Redesigning a minibinder against a bacterial protein kinase domain-containing protein

Target sequence, possibly one domain of the full protein: MRTIEALNRGNWANPDVLLVECSDGRRVVVKDYKPRSALVRWTYGRFITRREARAYRLLEGSPAVPTLLGEVDALALVIEYRPGTRMSRDLAGKLPATFMGELRNAVSSMHARGVIHLDLRHRSNVLADASGHPVLIDFASAVFFKPSGIWFRWLGPSLAKVDWGAVRKWEVRVAPATAKPGSSS

Starting minibinder, 89 residues: MTREEMRERIELLIEILAEFVEYIPAFKPYYDEFVEAFRAGDEEKTREALRKAREFALGYEGGDEAEAVANFKTILMLVEKVGERMAEN

Co-folded model of the target and the binder:
Amino acid sequence: MRTIEALNRGNWANPDVLLVECSDGRRVVVKDYKPRSALVRWTYGRFITRREARAYRLLEGSPAVPTLLGEVDALALVIEYRPGTRMSRDLAGKLPATFMGELRNAVSSMHARGVIHLDLRHRSNVLADASGHPVLIDFASAVFFKPSGIWFRWLGPSLAKVDWGAVRKWEVRVAPATAKPGSSS
Amino acid sequence: MTREEMRERIELLIEILAEFVEYIPAFKPYYDEFVEAFRAGDEEKTREALRKAREFALGYEGGDEAEAVANFKTILMLVEKVGERMAEN
């Protein structure tokens, strides 16, 4: 294995995020808290790592979500590399007509599995892959609910509103014809 | 993303955190200090209030409320992340 690129160098609360090439030529993303101080490593890093891994396990099989390939230890995850273009106005008019529908389906499926992302407004967390499909990444901020639980009934809709607000933001910016209800009538 | 958009996002998270504080009263003093500083526009006091809340939350054992405490910790960390993005702009 060799590191191709540091996608992000960590700070007191964030992991190193590395693009790594395996000996078989595959590319993976490694999120690694091990370079941190022992205090950060065993309190904050362990907490985030476990929750992010939980999100990937709950979302396993979603076409929009990278596969969790391994939990190297309590402080490091290996995740499928999904190449893609981060959300931006530069994508306006360049995405397939199906893109926003697929994004909405991915978010709805995620919520049905008890996962709410909370950080989809950040352009780096929603990608368009080369085939024009959405990819959701970085579940470090995700929260969890049992779908039939009391917490989901009371707080789930409010938290889900955060993710749906992000989807509306991106629809306006990259697919304006679908975002204007009056224009479609 | 503009600073105004990020502030609106933090206001939405503040509303959500208020619901968690009702179930976990130990967080209320930290929540109140953060919200007061944030709405006053005092960036230094806001940063300090969030640091205090984070340090308290890291040491807090949730017991029967463990999932709610974990979700609260995660949302608080997201507020810090958004605040850092605001400061960079």

The binder meets this bacterial protein mainly through helices 1 and 4. Helix 1 lies along a largely hydrophobic stretch of the target, from Trp151 to Val162. Helix 4 runs from the target's Phe47, Arg51 and Arg54, across its Ser141 to Phe144 loop, to its Asp119. All structures and outcomes here are computed predictions, untested by experiment. Each trial alters the best design so far, called the incumbent.

Trial 1. Against the target, Glu67Met makes for a worse predicted binder. In helix 4, Glu67 forms salt bridges with target Arg51 and Arg54, whereas methionine rests against target Phe144 and Phe145. The new hydrophobic contact apparently does not repay the lost charge pairing.

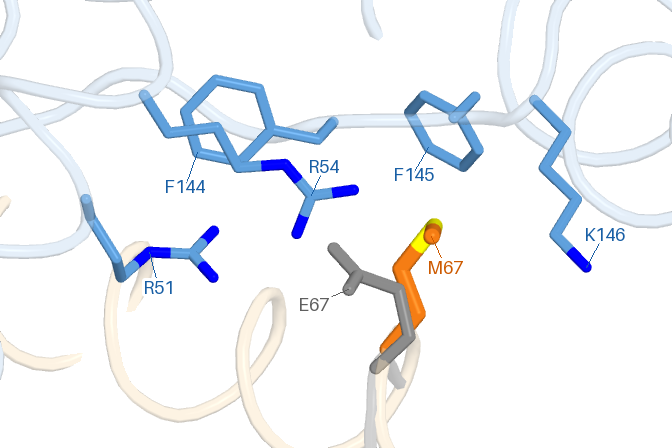
Glu67Met with target Arg51, Arg54, Phe144 and Phe145, showing the old side chain in gray, the new in orange and target residues in blue. Each close-up shows one of several predicted models, with close polar atoms joined by dashes; the text counts only contacts that most of the models share.

Trial 2. Predicted affinity following Arg9Leu increases, and this design becomes the incumbent. Arg9, in helix 1, forms a salt bridge with target Asp119 and a hydrogen bond to the backbone of target Leu118, but also lies against target Arg121. Leucine only grazes target Arg121 and Val162. Removing a positive charge from beside another may be worth more than the polar bonds given up.

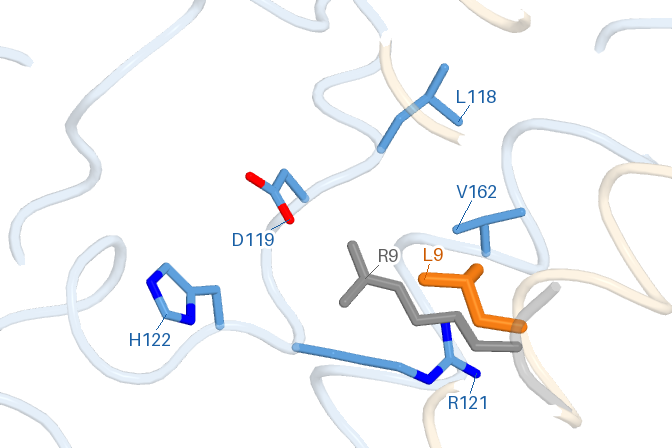
Arg9Leu with target Leu118, Asp119, Arg121 and Val162.

Trial 3. Computed affinity following Glu5Tyr, Phe20Trp, Thr74Asp and Leu78Phe turns out much lower. The variant has no reliable placement. In the incumbent, Glu5 pairs with target Arg173, Phe20 meets target Trp151 and Leu155, Thr74 hydrogen-bonds to target Arg51, and Leu78 fits against target Leu118, Asp119 and Ser141. Larger rings and a partly buried charge could disrupt this fit, but their effects cannot be separated.

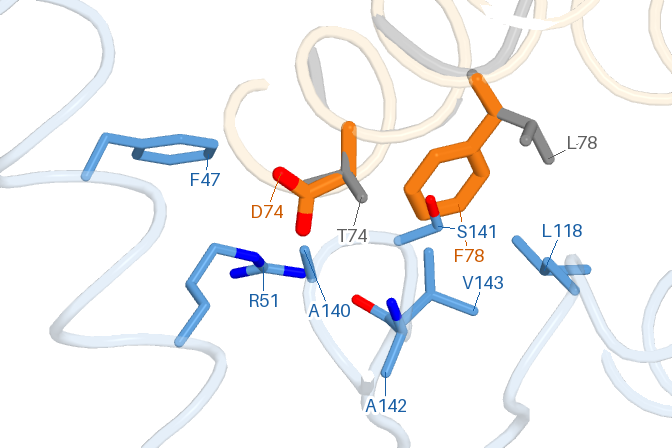
Leu78Phe and Thr74Asp laid onto the earlier pose, with target Arg51, Leu118, Ser141 and Val143.

Trial 4. Together, Glu5Gln, Tyr23Trp, Arg54Leu and Arg85His make for a far worse predicted binder. Binder positions 5 and 85 lose their salt bridges to target Arg173 and Asp119 respectively, and position 54 loses its hydrogen bond to target Tyr44. Trp23 keeps contact with target Trp151, while binder Leu12 and Leu78 lose packing. The missing salt bridges are a plausible cause, though neither is tested alone.

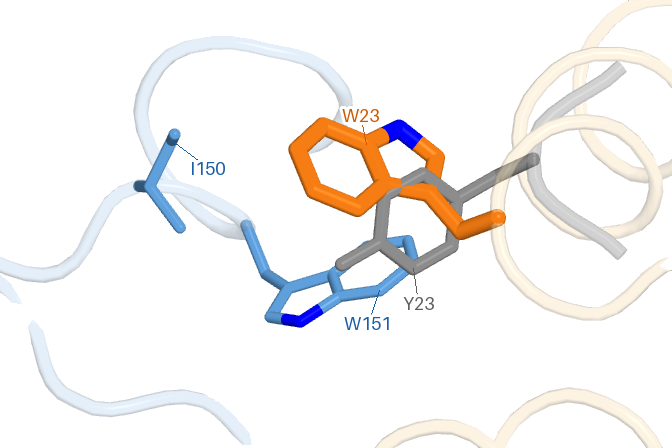
Tyr23Trp with target Ile150 and Trp151.

Trial 5. Modelled affinity following Ala70Arg decreases sharply. Both side chains reach target Phe47 from helix 4, but arginine also brings a positive charge close to target Arg51 and Arg54. Repulsion from this basic patch is the likely explanation.

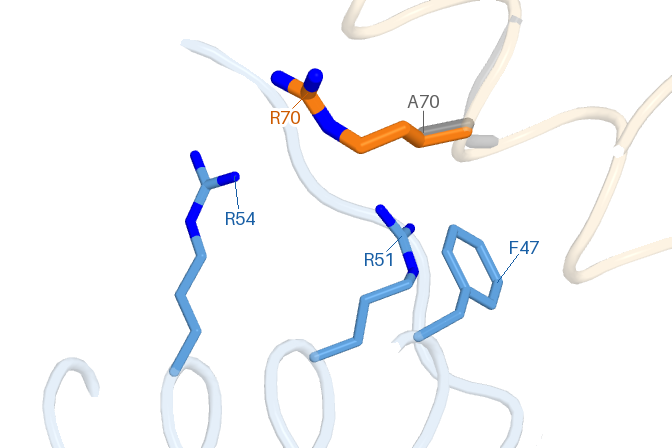
Ala70Arg with target Phe47, Arg51 and Arg54.

Trial 6. Predicted affinity following Leu13Gln turns out much lower. Either residue only brushes target Val162, so direct contact explains little. Further along helix 1, however, Phe20 loses its packing against target Leu155. Leucine may help hold the helix in position in a way that polar glutamine cannot.

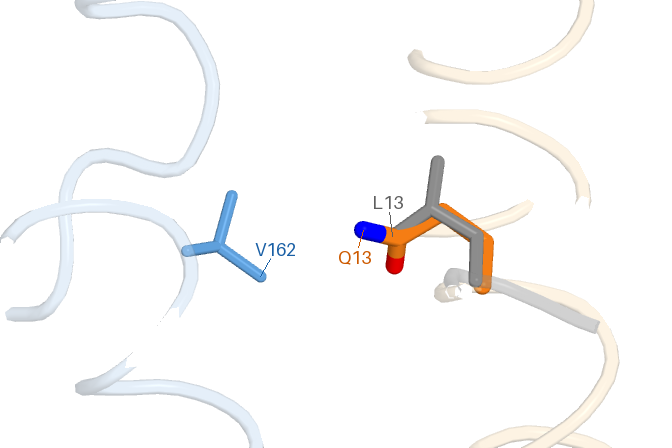
Leu13Gln with target Val162.

Trial 7. Ile16His, Glu67Trp, Asn71Gln and Glu84Ile make for a much weaker binder in the prediction. Its pose is uncertain, leaving only the old contacts as a guide. Ile16 sits against target Ser158 and Leu159, Glu67 pairs with target Arg54, and Glu84 skims target Trp12. Asn71 hydrogen-bonds to target Arg51 and the backbone of target Phe144, an arrangement that even a slightly longer amide might upset, although the other replacements may share the blame.

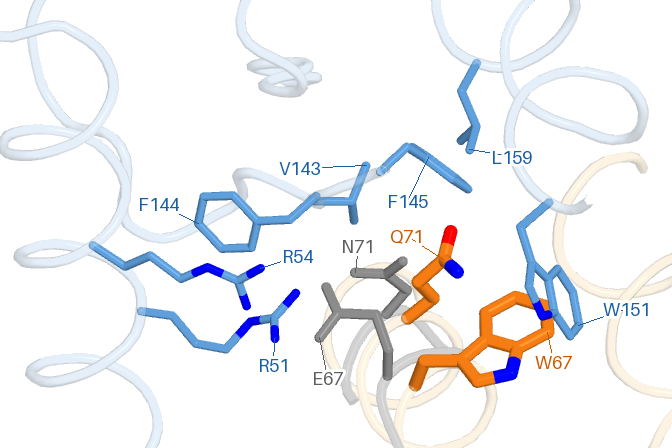
Asn71Gln and Glu67Trp laid onto the earlier pose, with target Arg51, Arg54, Val143 and Phe144.

Trial 8. With Glu5Met, Ala68Leu, Asn71Tyr and Thr74Ile, expected affinity decreases greatly. No dependable pose emerges. The set removes the binder groups that bond to target Arg173, Arg51 and Phe144, and adds bulk where Ala68 meets target Trp151. Lost polar bonds and crowding may both contribute.

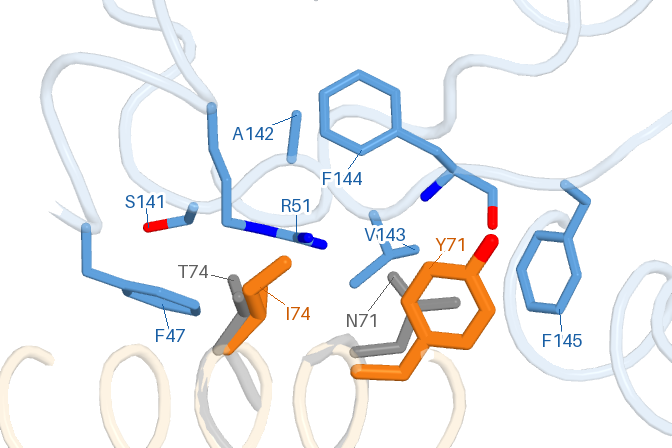
Asn71Tyr and Thr74Ile laid onto the earlier pose, with target Arg51, Ser141, Val143 and Phe144.

Trial 9. Computed affinity following Leu9Phe, Glu65Asp, Asn71Arg and Glu80Asp turns out far lower. The variant cannot be placed with confidence. Beforehand, Leu9 touches the target lightly, Glu65 has no lasting contact, and Glu80 leans on target Trp12. Asn71Arg is a reasonable but unproven suspect, since it swaps a hydrogen-bond partner of target Arg51 for a like charge.

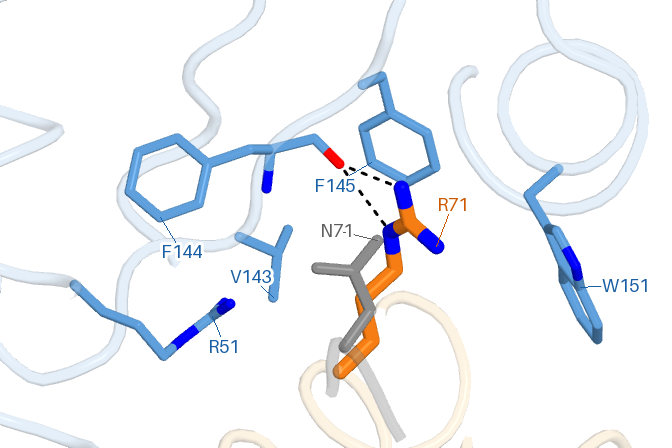
Asn71Arg with target Arg51, Val143 and Phe144.

Trial 10. Leu12Gln, Tyr23Lys, Arg54Leu and Asp64Glu make for a better predicted binder, and all pass into the incumbent. Gln12 keeps leucine's contact with target Val162. Lys23 lies against target Trp151 and Trp154, where tyrosine meets only the former; a long, positively charged side chain generally suits aromatic faces. Binder position 54 gives up contacts with target Trp12 and Tyr44, and position 64 has no stable contact either way. The gain belongs to the set as a whole.

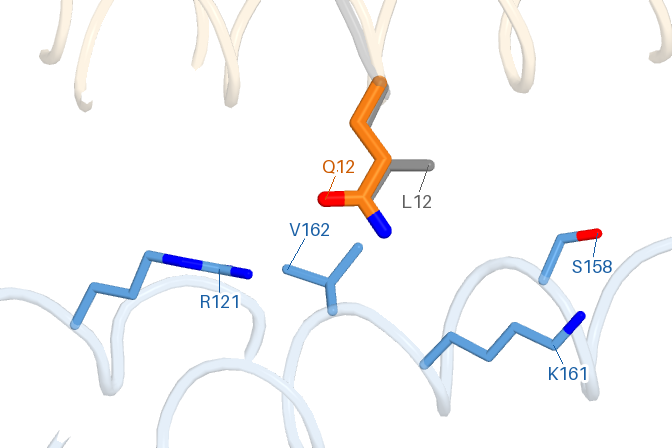
Leu12Gln with target Arg121, Ser158, Lys161 and Val162.

Trial 11. Modelled affinity following Phe27Leu increases, and the replacement is kept. Neither side chain in this helix 2 position makes lasting contact with the target. Elsewhere, binder Phe20 shifts from target Trp151 to Leu159, and binder Arg47 and Leu54 gain contact with target Trp12 and Phe47 respectively. Binder Glu19 leaves target Leu155, and binder Lys81 loses its salt bridge to target Asp119. The benefit seems indirect, perhaps from the helices settling around a smaller side chain.

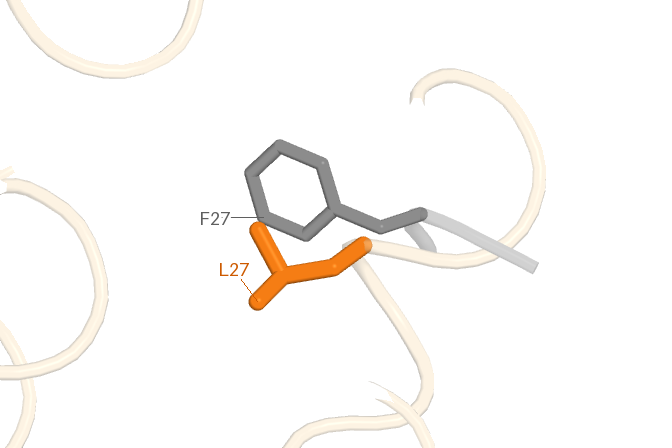
Phe27Leu, with no target residue near enough to draw.

Trial 12. Predicted affinity following Leu9Glu turns out about unchanged, so leucine stays. Both residues lie against target Arg121, and glutamate also approaches the like charge of target Asp119. Binder Gln12 gains a hydrogen bond to target Arg121, and binder Leu54 reaches target Thr43. Since glutamate does about as well as leucine, the gain in trial 2 probably owes more to removing arginine than to adding a hydrophobic group.

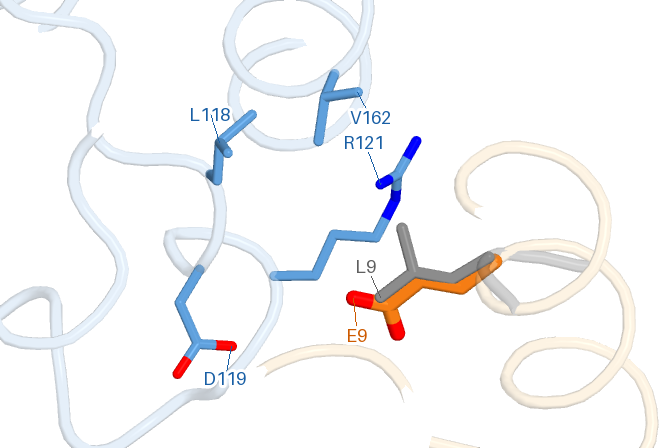
Leu9Glu with target Leu118, Asp119 and Arg121.

Trial 13. Met1Arg makes for an essentially unchanged binder in the prediction and is not kept. The binder's first residue loses its contact with target Arg121, while binder Glu84 gains a hydrogen bond to target Trp12. These changes may cancel, or both may matter little.

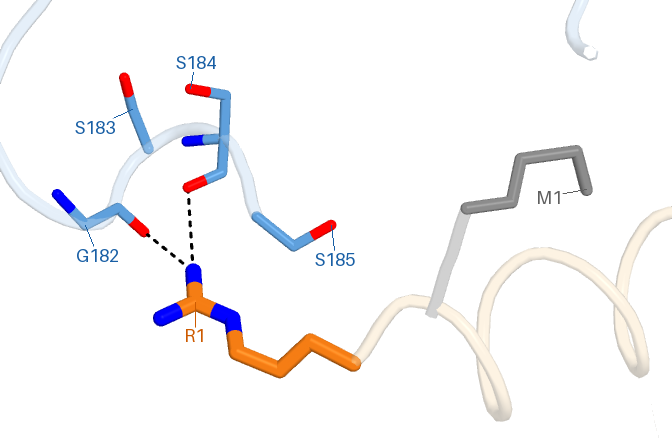
Met1Arg with target Gly182 to Ser185, the old binder laid onto the new pose.

Trial 14. Expected affinity following Arg47Glu is roughly maintained, and the incumbent stands. In helix 3, Arg47 rests on target Trp12, whereas glutamate merely grazes target Tyr44. Tolerance of a charge reversal suggests that this position contributes little.

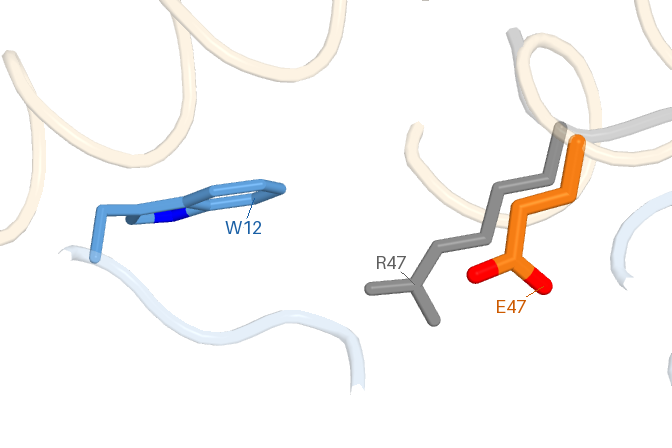
Arg47Glu with target Trp12.

Trial 15. Computed affinity following Arg47Trp turns out much the same, so arginine remains. The contact with target Trp12 goes, and the new ring finds no stable partner. This supports the inference that the original contact is dispensable.

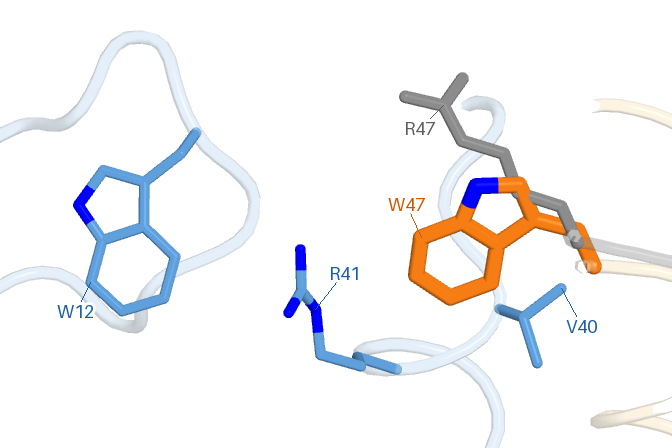
Arg47Trp with target Trp12, Val40 and Arg41.

Trial 16. Glu19Asp, Phe20Asn, Leu54Met and Thr74Asp make for a far worse predicted binder. Its placement is unreliable. In the incumbent, Glu19 hydrogen-bonds to target Ser158, Phe20 covers target Leu155 and Leu159, and Leu54 meets target Tyr44 and Phe47. Asparagine would give up much of Phe20's hydrophobic surface. Aspartate might attract target Arg51, yet lacks the methyl group that probably helps Thr74 fit against target Val143. As in trial 3, positions 20 and 74 change together, so neither can be singled out.

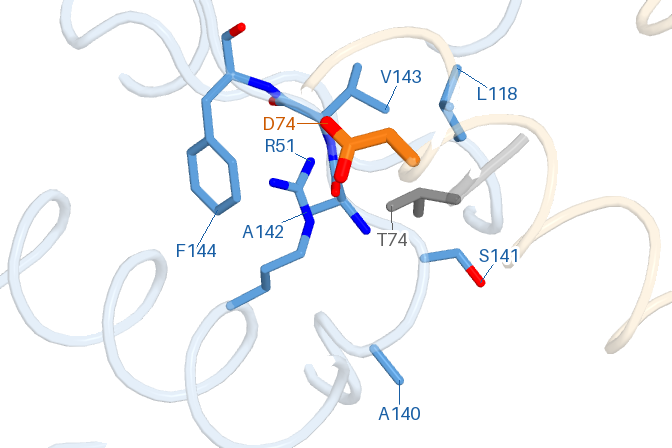
Thr74Asp laid onto the earlier pose, with target Arg51, Ser141 and Val143.

Trial 17. Modelled affinity following Glu84Asp is approximately maintained, and the incumbent is retained. This helix 4 position trades faint contact with target Asn11 and Asn14 for faint contact with target Trp12, as might be expected at the rim of an interface. Binder Leu54 also loses its contact with target Phe47, at no evident cost.

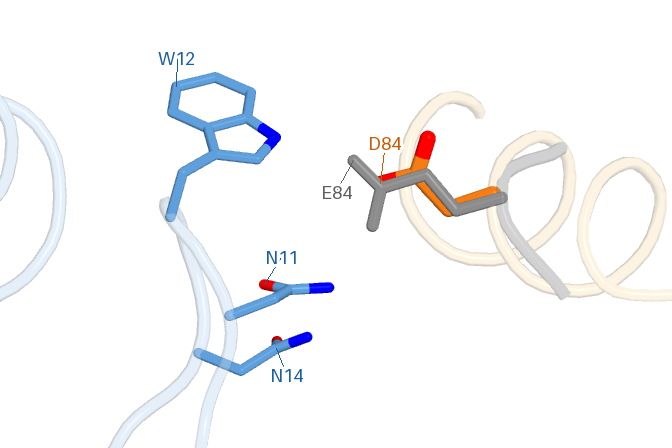
Glu84Asp with target Asn11, Trp12 and Asn14.

The best design is the incumbent from trial 11, carrying Arg9Leu, Leu12Gln, Tyr23Lys, Phe27Leu, Arg54Leu and Asp64Glu. It is predicted to bind far better than the start, and its interface is modelled with confidence.

Final sequence: MTREEMRELIEQLIEILAEFVEKIPALKPYYDEFVEAFRAGDEEKTREALRKALEFALGYEGGEEAEAVANFKTILMLVEKVGERMAEN

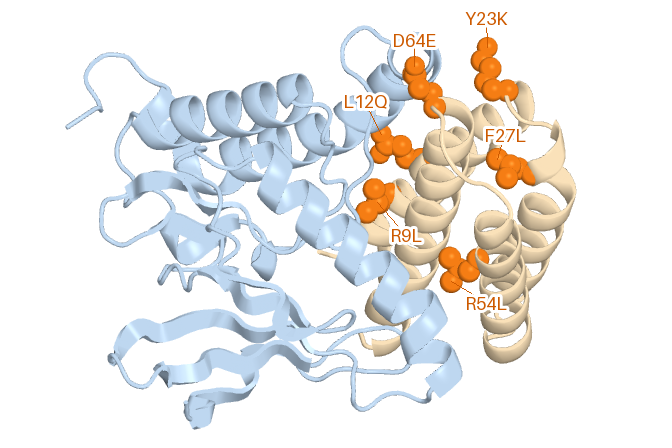
The final complex, with the target pale blue, the binder pale orange and side chains that differ from the start as orange spheres.

Against this target, the predictions favor a helix 4 that complements the basic patch at target Arg51 and Arg54, with glutamate at binder position 67 and small, neutral alanine at 70. They also appear to favor compact hydrogen-bonding residues at 71 and 74, leucine at 78, and salt bridges from binder Glu5 and Arg85 to target Arg173 and Asp119, though that evidence comes only from combined replacements.

On helix 1, the favored design sets hydrophobic Ile16 and Phe20 against the target's Leu155 to Leu159 stretch, and Lys23 against its tryptophans. Leucine is preferred to glutamine at binder position 13 and to phenylalanine at 27, despite little or no direct contact, while positions 1, 47 and 84 tolerate the replacements tried alone. The predictions argue against arginine at binder positions 9 and 70, beside the target's own arginines, and against sets of replacements that disturb the hydrogen bonds around target Arg51.